Researcher: Which surface of the archaeal indolepyruvate oxidoreductase does this nanobody cover?

The target sequence is: MRHNSHENMEEYLNSRGGEGMKKVNILIAGVGGQGVMTIGMLLKYAAVKAGIMVGGTETRGASQREGSVNSHVRFGVLEPGEEYDERRGIHASLIPSGTADLLIGLEPMETLRNAKYVSSSGIVIMNTYEVWPVSVRAGEAEYPPIEKFVEAMKAFTPHVYTVNVNRMADEKYGGYTMAGTIMLGISFATGRIPLEIRHIEETIMERLENPEKNIDAFHFGYEEGKKMLGRGG

The starting nanobody is: QVQLQESGGGLVQAGGSLRLSCAASERTVSNYAMGWYRQAPGKEREFVATILPDGRIRYADSVKGRFTISRDNAKNTVYLQMNSLKPEDTAVYYCAAIRINPVSVDFYWGQGTQVTVSS

Backbone model:
């Protein structure tokens, strides 16, 4: 009865799936304390406000580098006129390799360690603020120059941009507290996040301390991101 | 400590084909991002193609559709099949390997092989 045509039902669902709903994959990479989890949470809450399907998870890189934190955020975006179908939703929390539309990199080495996730058309925004691993702090190794990270990232995608959001935050707000929010603003300027700014603003007001300052930092980042990407006008 | 050796260059008429090979000294091809770059006289070295450990491939727009990168993990060798060659493809072609470690990013380069395309 309901499963007498098990294979036929799967064919039917597959014939209706995929083509109408786009998956948009955003990866946030960095070290603990840089705002990786906060950015991921803000994106997910904003998606709920927007009525956009969202999923994702956080991972830690304990096996490779102490302090590594990544947030995988996956959106399901409906084509105009298309109905939501839960069976075609986001079923895996982790971004498949080579499918990230945007990599938000809060630390250069952590950005490069996640290069395998980036699609060949994906955008990489690399924060150039270095958080040195123990071996570098102990004088046993040197942290590579930023140019090497950029060159290596370009093996994965030509769309690599650098910014120092920590310096931007310090110069404008007196410290690094706003760096993650500035980076979120820059990331919105890429056009790769399928959310409206009002939903992020509402989420910031509800979820962050000092929400007025954080909204200012978000818009500062958005304007700087447009300049960086040649989208000002 | 990776050593890369290119071969297969030469002189060819426009419209012709060549196949370049890059032999690696270790299990580099299966574990590194491998690429081809080229440098014409008086110009900077430019990207041609890459193949990642998981098999994903990227090409420069100028060669897309004409060149094919591939690898043979058993032989630890990367290839660049170049078809429909044009005079502007004339350059020294270099093989590169990119190693990503927790604290370093290294490029390893071969010595290059000359490709000359006559009109």
């Amino acid at each position: 009865m309901r499963h007498n045509s098990h294979e036929n039902m799967e064919e039917y669902l597959n014939s209706r799936g995929g083509e109408g709903m786009k998956k948009v994959n955003i990866l946030i990479a960095g070290v603990g304390g840089q705002g990786v989890m906060t950015i991921g949470m803000l994106l997910k809450y904003a998606a709920v406000k927007a009525g956009i399907m969202v999923g994702g998870t956080e991972t830690r890189g304990a096996s490779q580098r102490e302090g590594s934190v990544n947030s995988h955020v996956r959106f399901g975006v409906l084509e105009p006129g298309e109905e939501y179908d839960e069976r075609r939703g986001i079923h895996a929390s982790l971004i498949p390799s080579g499918t990230a539309d945007l990599l938000i990199g809060l630390e250069p080495m952590e950005t490069l360690r996640n290069a395998k996730y980036v699609s060949s058309s994906g955008i990489v925004i690399m924060n150039t603020y270095e958080v040195w691993p123990v071996s570098v702090r102990a004088g046993e190794a040197e942290y590579p120059p930023i140019e090497k990270f950029v060159e290596a990232m370009k093996a994965f995608t030509p769309h690599v941009y650098t910014v120092n959001v920590n310096r931007m935050a310090d110069e404008k707000y007196g410290g690094y507290t706003m760096a993650g929010t500035i980076m979120l603003g820059i990331s919105f300027a890429t056009g790769r996040i399928p959310l409206e700014i009002r939903h992020i603003e509402e989420t910031i007001m509800e979820r962050l301390e000092n929400p007025e300052k954080n909204i200012d930092a978000f818009h500062f980042g958005y304007e700087e991101g447009k300049k960086m990407l040649g989208r000002g006008g | 400590q990776v050593q890369l050796q290119e071969s297969g260059g030469g002189l060819v008429q426009a419209g012709g084909s060549l196949r370049l090979s890059c032999a690696a000294s270790e299990r580099t091809v299966s574990n590194y991002a491998m690429g081809w770059y080229r440098q014409a006289p008086g110009k900077e070295r430019e990207f041609v193609a890459t193949i990642l450990p998981d098999g994903r491939i990227r090409y420069a727009d100028s060669v897309k559709g004409r060149f094919t990168i591939s690898r043979d993990n058993a032989k630890n060798t990367v290839y660049l099949q170049m078809n429909s060659l044009k005079p502007e493809d004339t350059a020294v072609y270099y093989c590169a390997a990119i190693r990503i470690n927790p604290v370093s990013v290294d490029f390893y380069w071969g010595q290059g092989t000359q490709v000359t395309v006559s009109s």

Modeller: It covers a largely helical patch, with hydrophobic side chains such as target Leu112, Phe149 and Phe156, and accessible backbone at Lys116, Val118, Lys154 and Ala155. The binder's CDR3 packs against the helices, while CDR2 hydrogen-bonds to that backbone. Numbering is sequential along each chain, with no antibody scheme. All structures and outcomes here are computed, not measured.

Researcher: Each step is compared with the template, the best design so far. What does Ser104Gly do in CDR3?

Modeller: The serine only grazes target Met109 and Pro144. Predicted binding is greatly improved, and Gly104 enters the template. Glycine grazes the same pair, so contacts don't explain the gain. It may let the loop adopt a backbone shape that is less comfortable for serine.

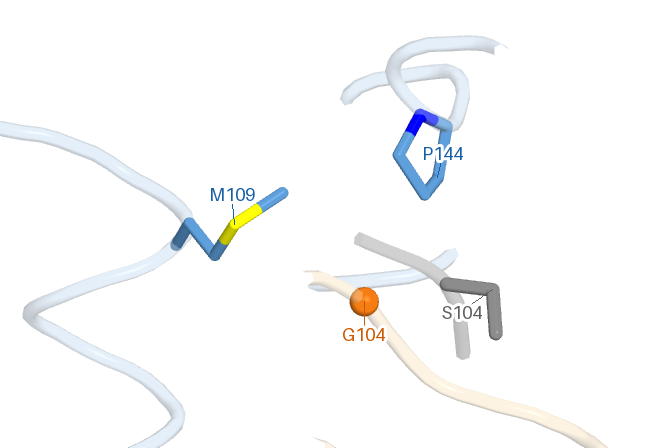
Ser104Gly beside target Met109 and Pro144, with the old side chain in gray, the new residue in orange and target residues in blue. The close-ups each come from a single predicted structure, whose polar contacts are dashed; the description keeps to bonds found in a majority of the models.

Researcher: What about Arg56Asp, in CDR2?

Modeller: The arginine rests against target Gly98 and hydrogen-bonds to the backbone of Lys116 and Val118. The replacement is predicted to be severely damaging, so Arg56 stays. The variant has no reliable bound position. Aspartate is short, negative and unable to donate those hydrogen bonds, which probably accounts for the loss.

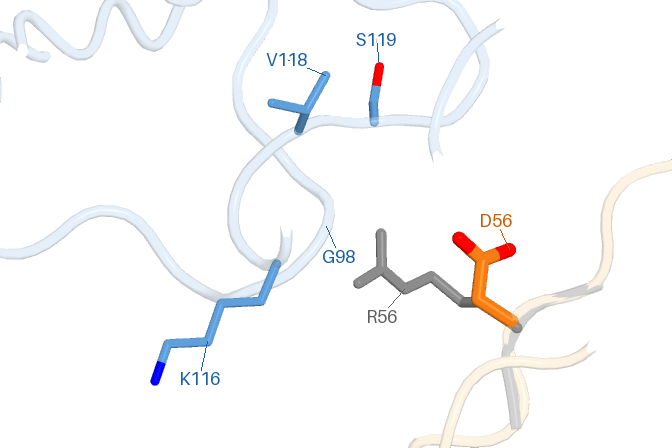
Arg56Asp laid onto the template's pose, with target Gly98, Lys116, Val118 and Ser119.

Researcher: And Arg58Leu, in the same loop?

Modeller: Arg58 hydrogen-bonds to the backbone of target Lys154 and lies against Thr157 and Pro158. Predicted binding is sharply reduced, and the template stands. No trustworthy arrangement of the complex emerges. Arginine plausibly suits the end of this target helix, where backbone carbonyls welcome a positive hydrogen-bond donor, while leucine offers only hydrocarbon.

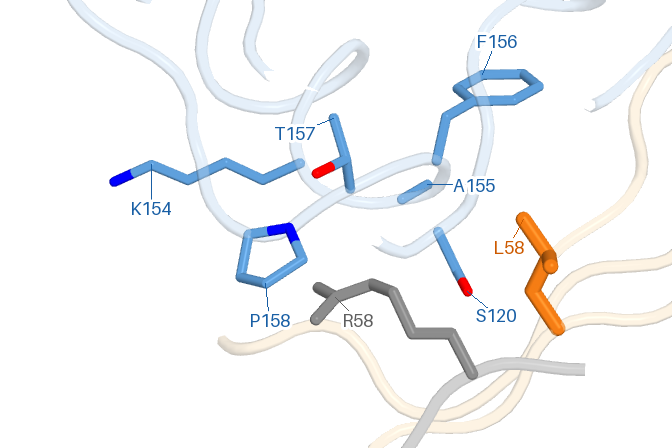
Arg58Leu with target Ser120 and the stretch from Lys154 to Pro158.

Researcher: How does Arg58Val fare?

Modeller: It removes the same arginine from target Lys154, Thr157 and Pro158. Predicted binding is reduced, so valine is not kept. It packs against target Ala155, Phe156 and Thr157. In the binder's framework, Tyr37 gains a hydrogen bond to the target's Glu151 backbone, and Phe47 meets Lys154 and Ala155. Binder Thr50, however, loses its bond to the Ala155 backbone. The new contacts apparently fail to repay the lost hydrogen bonds.

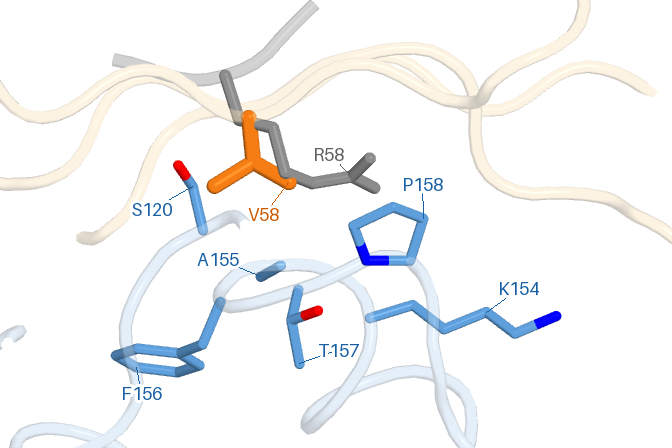
Arg58Val with target Ser120 and Lys154 through Pro158.

Researcher: What happens with Arg58Ile?

Modeller: Again the outgoing arginine bonds to target Lys154 and leans on Thr157 and Pro158. This is predicted to be highly damaging, and the template keeps Arg58. The complex cannot be placed with confidence. Isoleucine also lacks a side-chain donor, a likely cause, though the contacts don't show why it fares worse than valine.

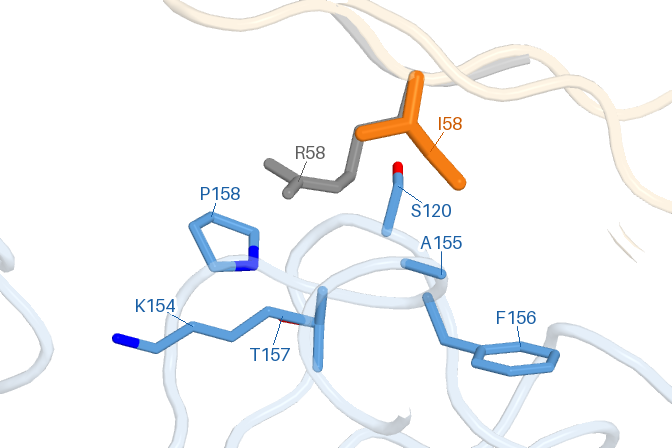
Arg58Ile laid onto the template's pose, near target Lys154, Thr157 and Pro158.

Researcher: What does Asn101Leu do in CDR3?

Modeller: The asparagine makes only glancing contact with target Arg113. Predicted binding is improved, and Leu101 joins Gly104 in the template. Leucine hardly touches Arg113 either, but binder Val103 regains packing against target Pro133, a contact also seen in the starting design. The benefit may therefore be indirect, through how the loop sits.

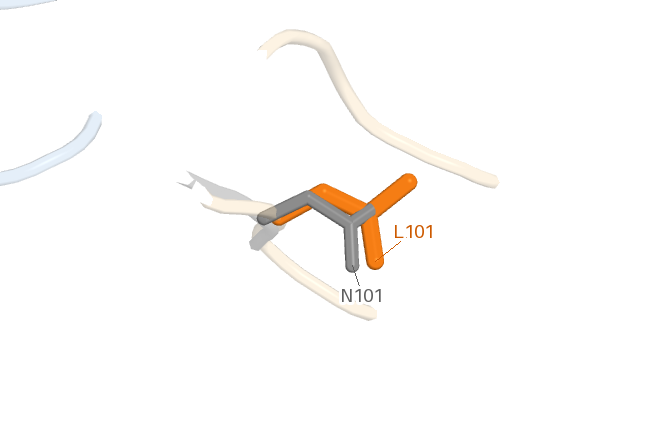
Asn101Leu, with no target residue close enough to be drawn.

Researcher: And Arg58Asp?

Modeller: The template's arginine still holds the target's Lys154 backbone and touches Thr157 and Pro158. Predicted binding is greatly reduced, so the replacement is dropped. There is no dependable structure to inspect, but a short, negative side chain should be a poor partner for carbonyl oxygens at a helix end.

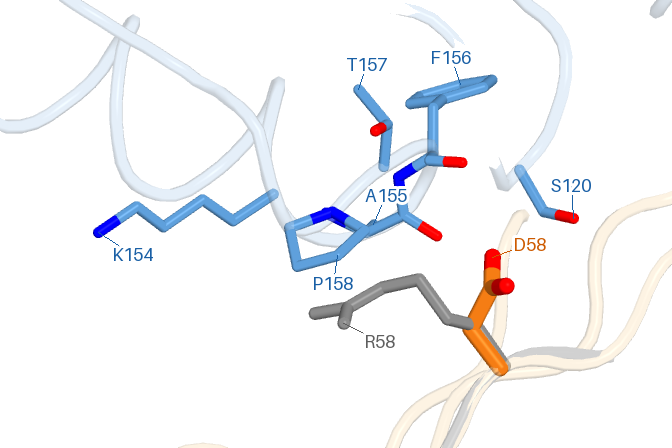
Arg58Asp laid onto the template's pose, near target Lys154, Thr157 and Pro158.

Researcher: What about Pro102Asp, in CDR3?

Modeller: The proline's backbone hydrogen-bonds to target Arg113. The replacement is predicted to be tolerated, with no clear gain, so Pro102 remains. Aspartate keeps that bond and adds a salt bridge to Arg113. The attraction may be offset by the cost of stripping water from the charges or of losing proline's rigidity.

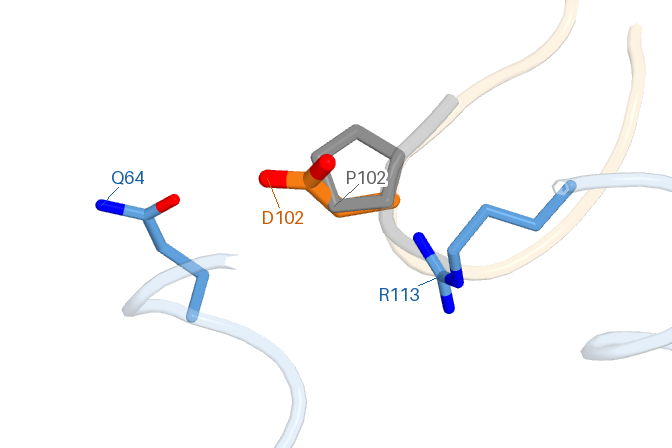
Pro102Asp with target Gln64 and Arg113.

Researcher: How does Arg58Asn compare with the template?

Modeller: It gives up the arginine that engages target Lys154, Thr157 and Pro158. The prediction is a large reduction in binding, and Arg58 stays. Asparagine touches target Ser120 and Phe156 and hydrogen-bonds to the backbone of Ala155 and Phe156. Binder Phe47 gains contact with target Ala155, while binder Phe107 loses target Lys148. Backbone hydrogen bonds alone thus seem insufficient, and arginine's reach and charge probably matter too.

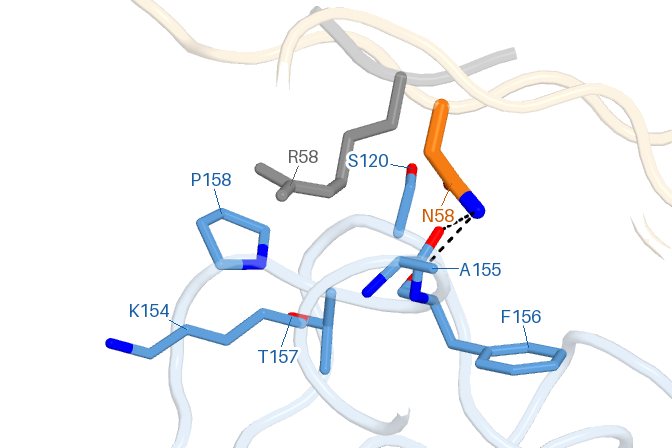
Arg58Asn with target Ser120 and Lys154 through Pro158.

Researcher: And Arg58Tyr?

Modeller: Here an aromatic ring replaces the arginine at target Lys154, Thr157 and Pro158. It is predicted to be strongly damaging and is not carried forward. The binding geometry is uncertain. Tyrosine is long and can donate a hydrogen bond, but it is neutral and stiff, so it presumably cannot imitate arginine.

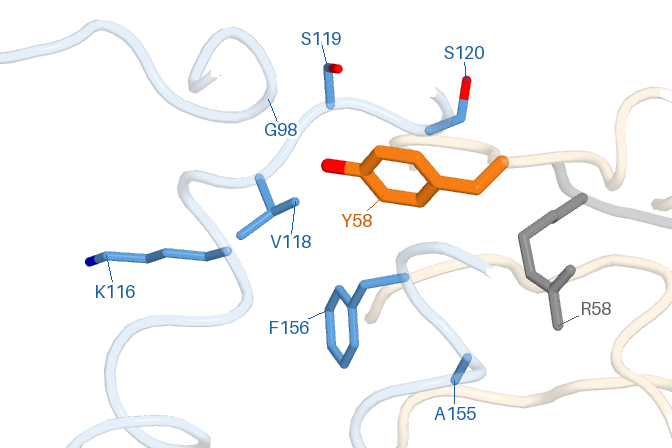
Arg58Tyr among target residues including Lys116, Val118, Ala155 and Phe156.

Researcher: What does Pro102Leu do?

Modeller: Proline's contact is its backbone bond to target Arg113. With leucine, predicted binding is reduced, so the template stands. The bond survives and leucine adds packing against target Gln64, which leaves the loss unexplained by contacts. Perhaps both replacements here loosen the loop, and only aspartate compensates with a salt bridge.

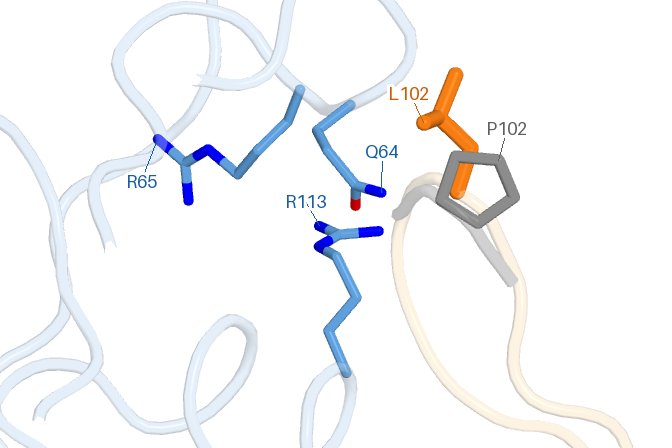
Pro102Leu with target Gln64, Arg65 and Arg113.

Researcher: What about Arg56Lys?

Modeller: Arg56 touches target Gly98 and bridges the backbone of Lys116 and Val118. Predicted binding is heavily reduced, and arginine is retained. Lysine merely brushes target Ser97, and the interface shifts. Binder Arg58 trades its backbone bond at target Lys154 for one at Val118 and meets Phe156. Binder Tyr37 takes over from Thr50 in packing against target Ala155, and binder Arg45 loses a salt bridge to target Glu151. Positive charge appears insufficient: the site probably needs arginine's branched tip, which can donate to several carbonyls at once.

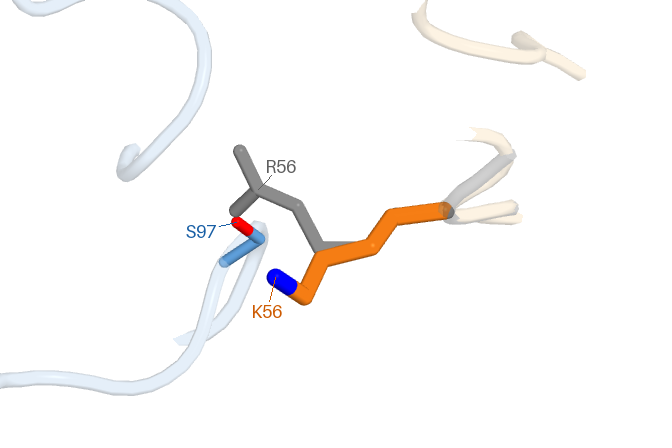
Arg56Lys with target Ser97, the old binder laid onto the new pose.

Researcher: How does Phe107His fare in CDR3?

Modeller: The phenylalanine lies against target Lys148, Glu151 and Ala152. Predicted binding is essentially unchanged, and Phe107 stays. Histidine keeps that packing and adds a hydrogen bond to the Lys148 backbone. Binder Ile98 gains contact with target Ala152, and binder Val105 with target Pro144. Meanwhile, Val105 loses its backbone bond to target Lys148, and binder Arg56 leaves target Gly98. Either ring seems to fit, with gains and losses roughly cancelling.

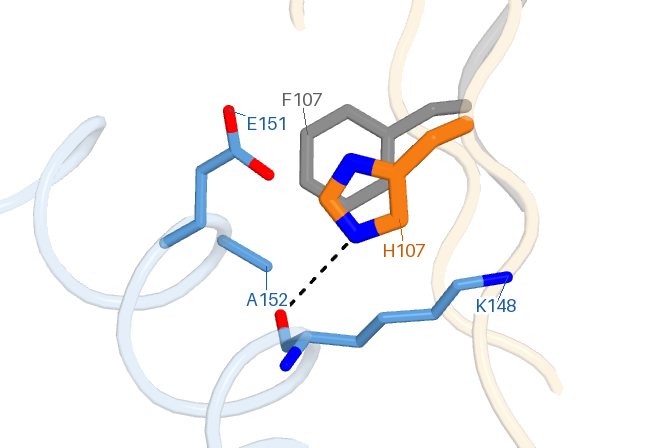
Phe107His with target Lys148, Glu151 and Ala152.

Researcher: And Ala33Val, in CDR1?

Modeller: The alanine has no lasting contact with the target. This replacement is predicted to be advantageous, and Val33 enters the template. Valine reaches target Phe156, probably filling space beside a ring that binder Leu52 and Ile100 also touch. Binder Val105 gains target Pro144 but loses its backbone bond to Lys148, and binder Arg56 loses target Gly98. Those shifts also accompany Phe107His, so the Phe156 contact is the likelier cause.

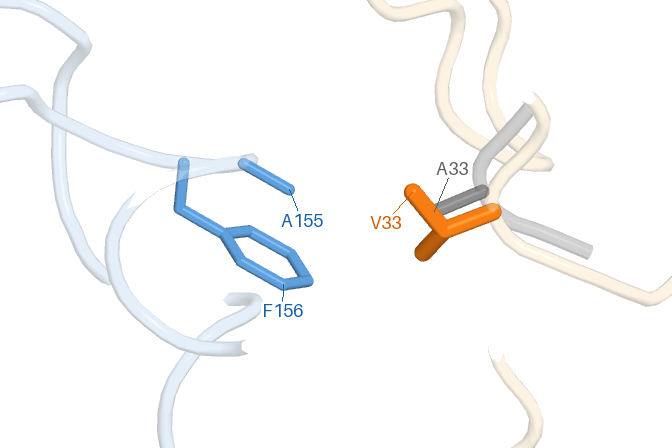
Ala33Val with target Ala155 and Phe156.

Researcher: Which design is best overall?

Modeller: Ala33Val/Asn101Leu/Ser104Gly, whose predicted binding is greatly improved over the start and whose interface is modelled with confidence.

Its sequence is: QVQLQESGGGLVQAGGSLRLSCAASERTVSNYVMGWYRQAPGKEREFVATILPDGRIRYADSVKGRFTISRDNAKNTVYLQMNSLKPEDTAVYYCAAIRILPVGVDFYWGQGTQVTVSS

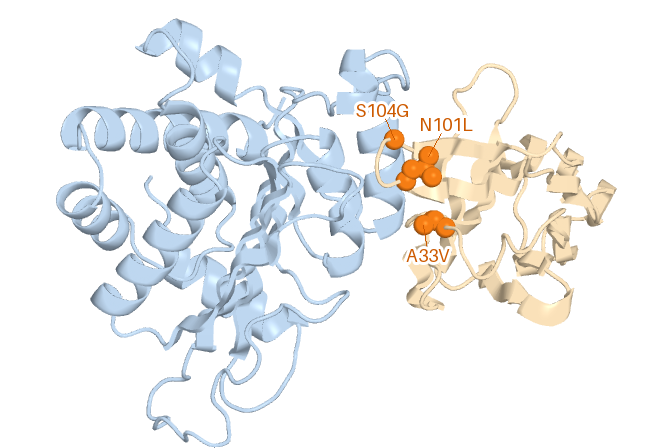
The whole complex, with the target in pale blue, the binder in pale orange and Ala33Val/Asn101Leu/Ser104Gly as orange spheres.

Researcher: What does this target want from a binder?

Modeller: The predictions favor CDR2 side chains that hydrogen-bond to the target's backbone: Arg56 to Lys116 and Val118, Arg58 to Lys154, and Thr50 to Ala155. They also favor hydrophobic cover for target Phe156, from binder Val33, Leu52 and Ile100. In CDR3, Val103 covers target Met109 and Pro133, Val105 sits among target Leu112, Pro144, Lys148 and Phe149, and a ring at 107, phenylalanine or histidine, lies along the helix. The roles of Thr50, Leu52, Ile100, Val103 and Val105 rest on modelled contacts alone.

Glycine at binder position 104 and leucine at 101 are preferred despite scant contact, while 102 accepts proline or aspartate. The predictions argue against leucine at 102 and, above all, against giving up either CDR2 arginine, even for lysine at 56 or another hydrogen-bond donor at 58.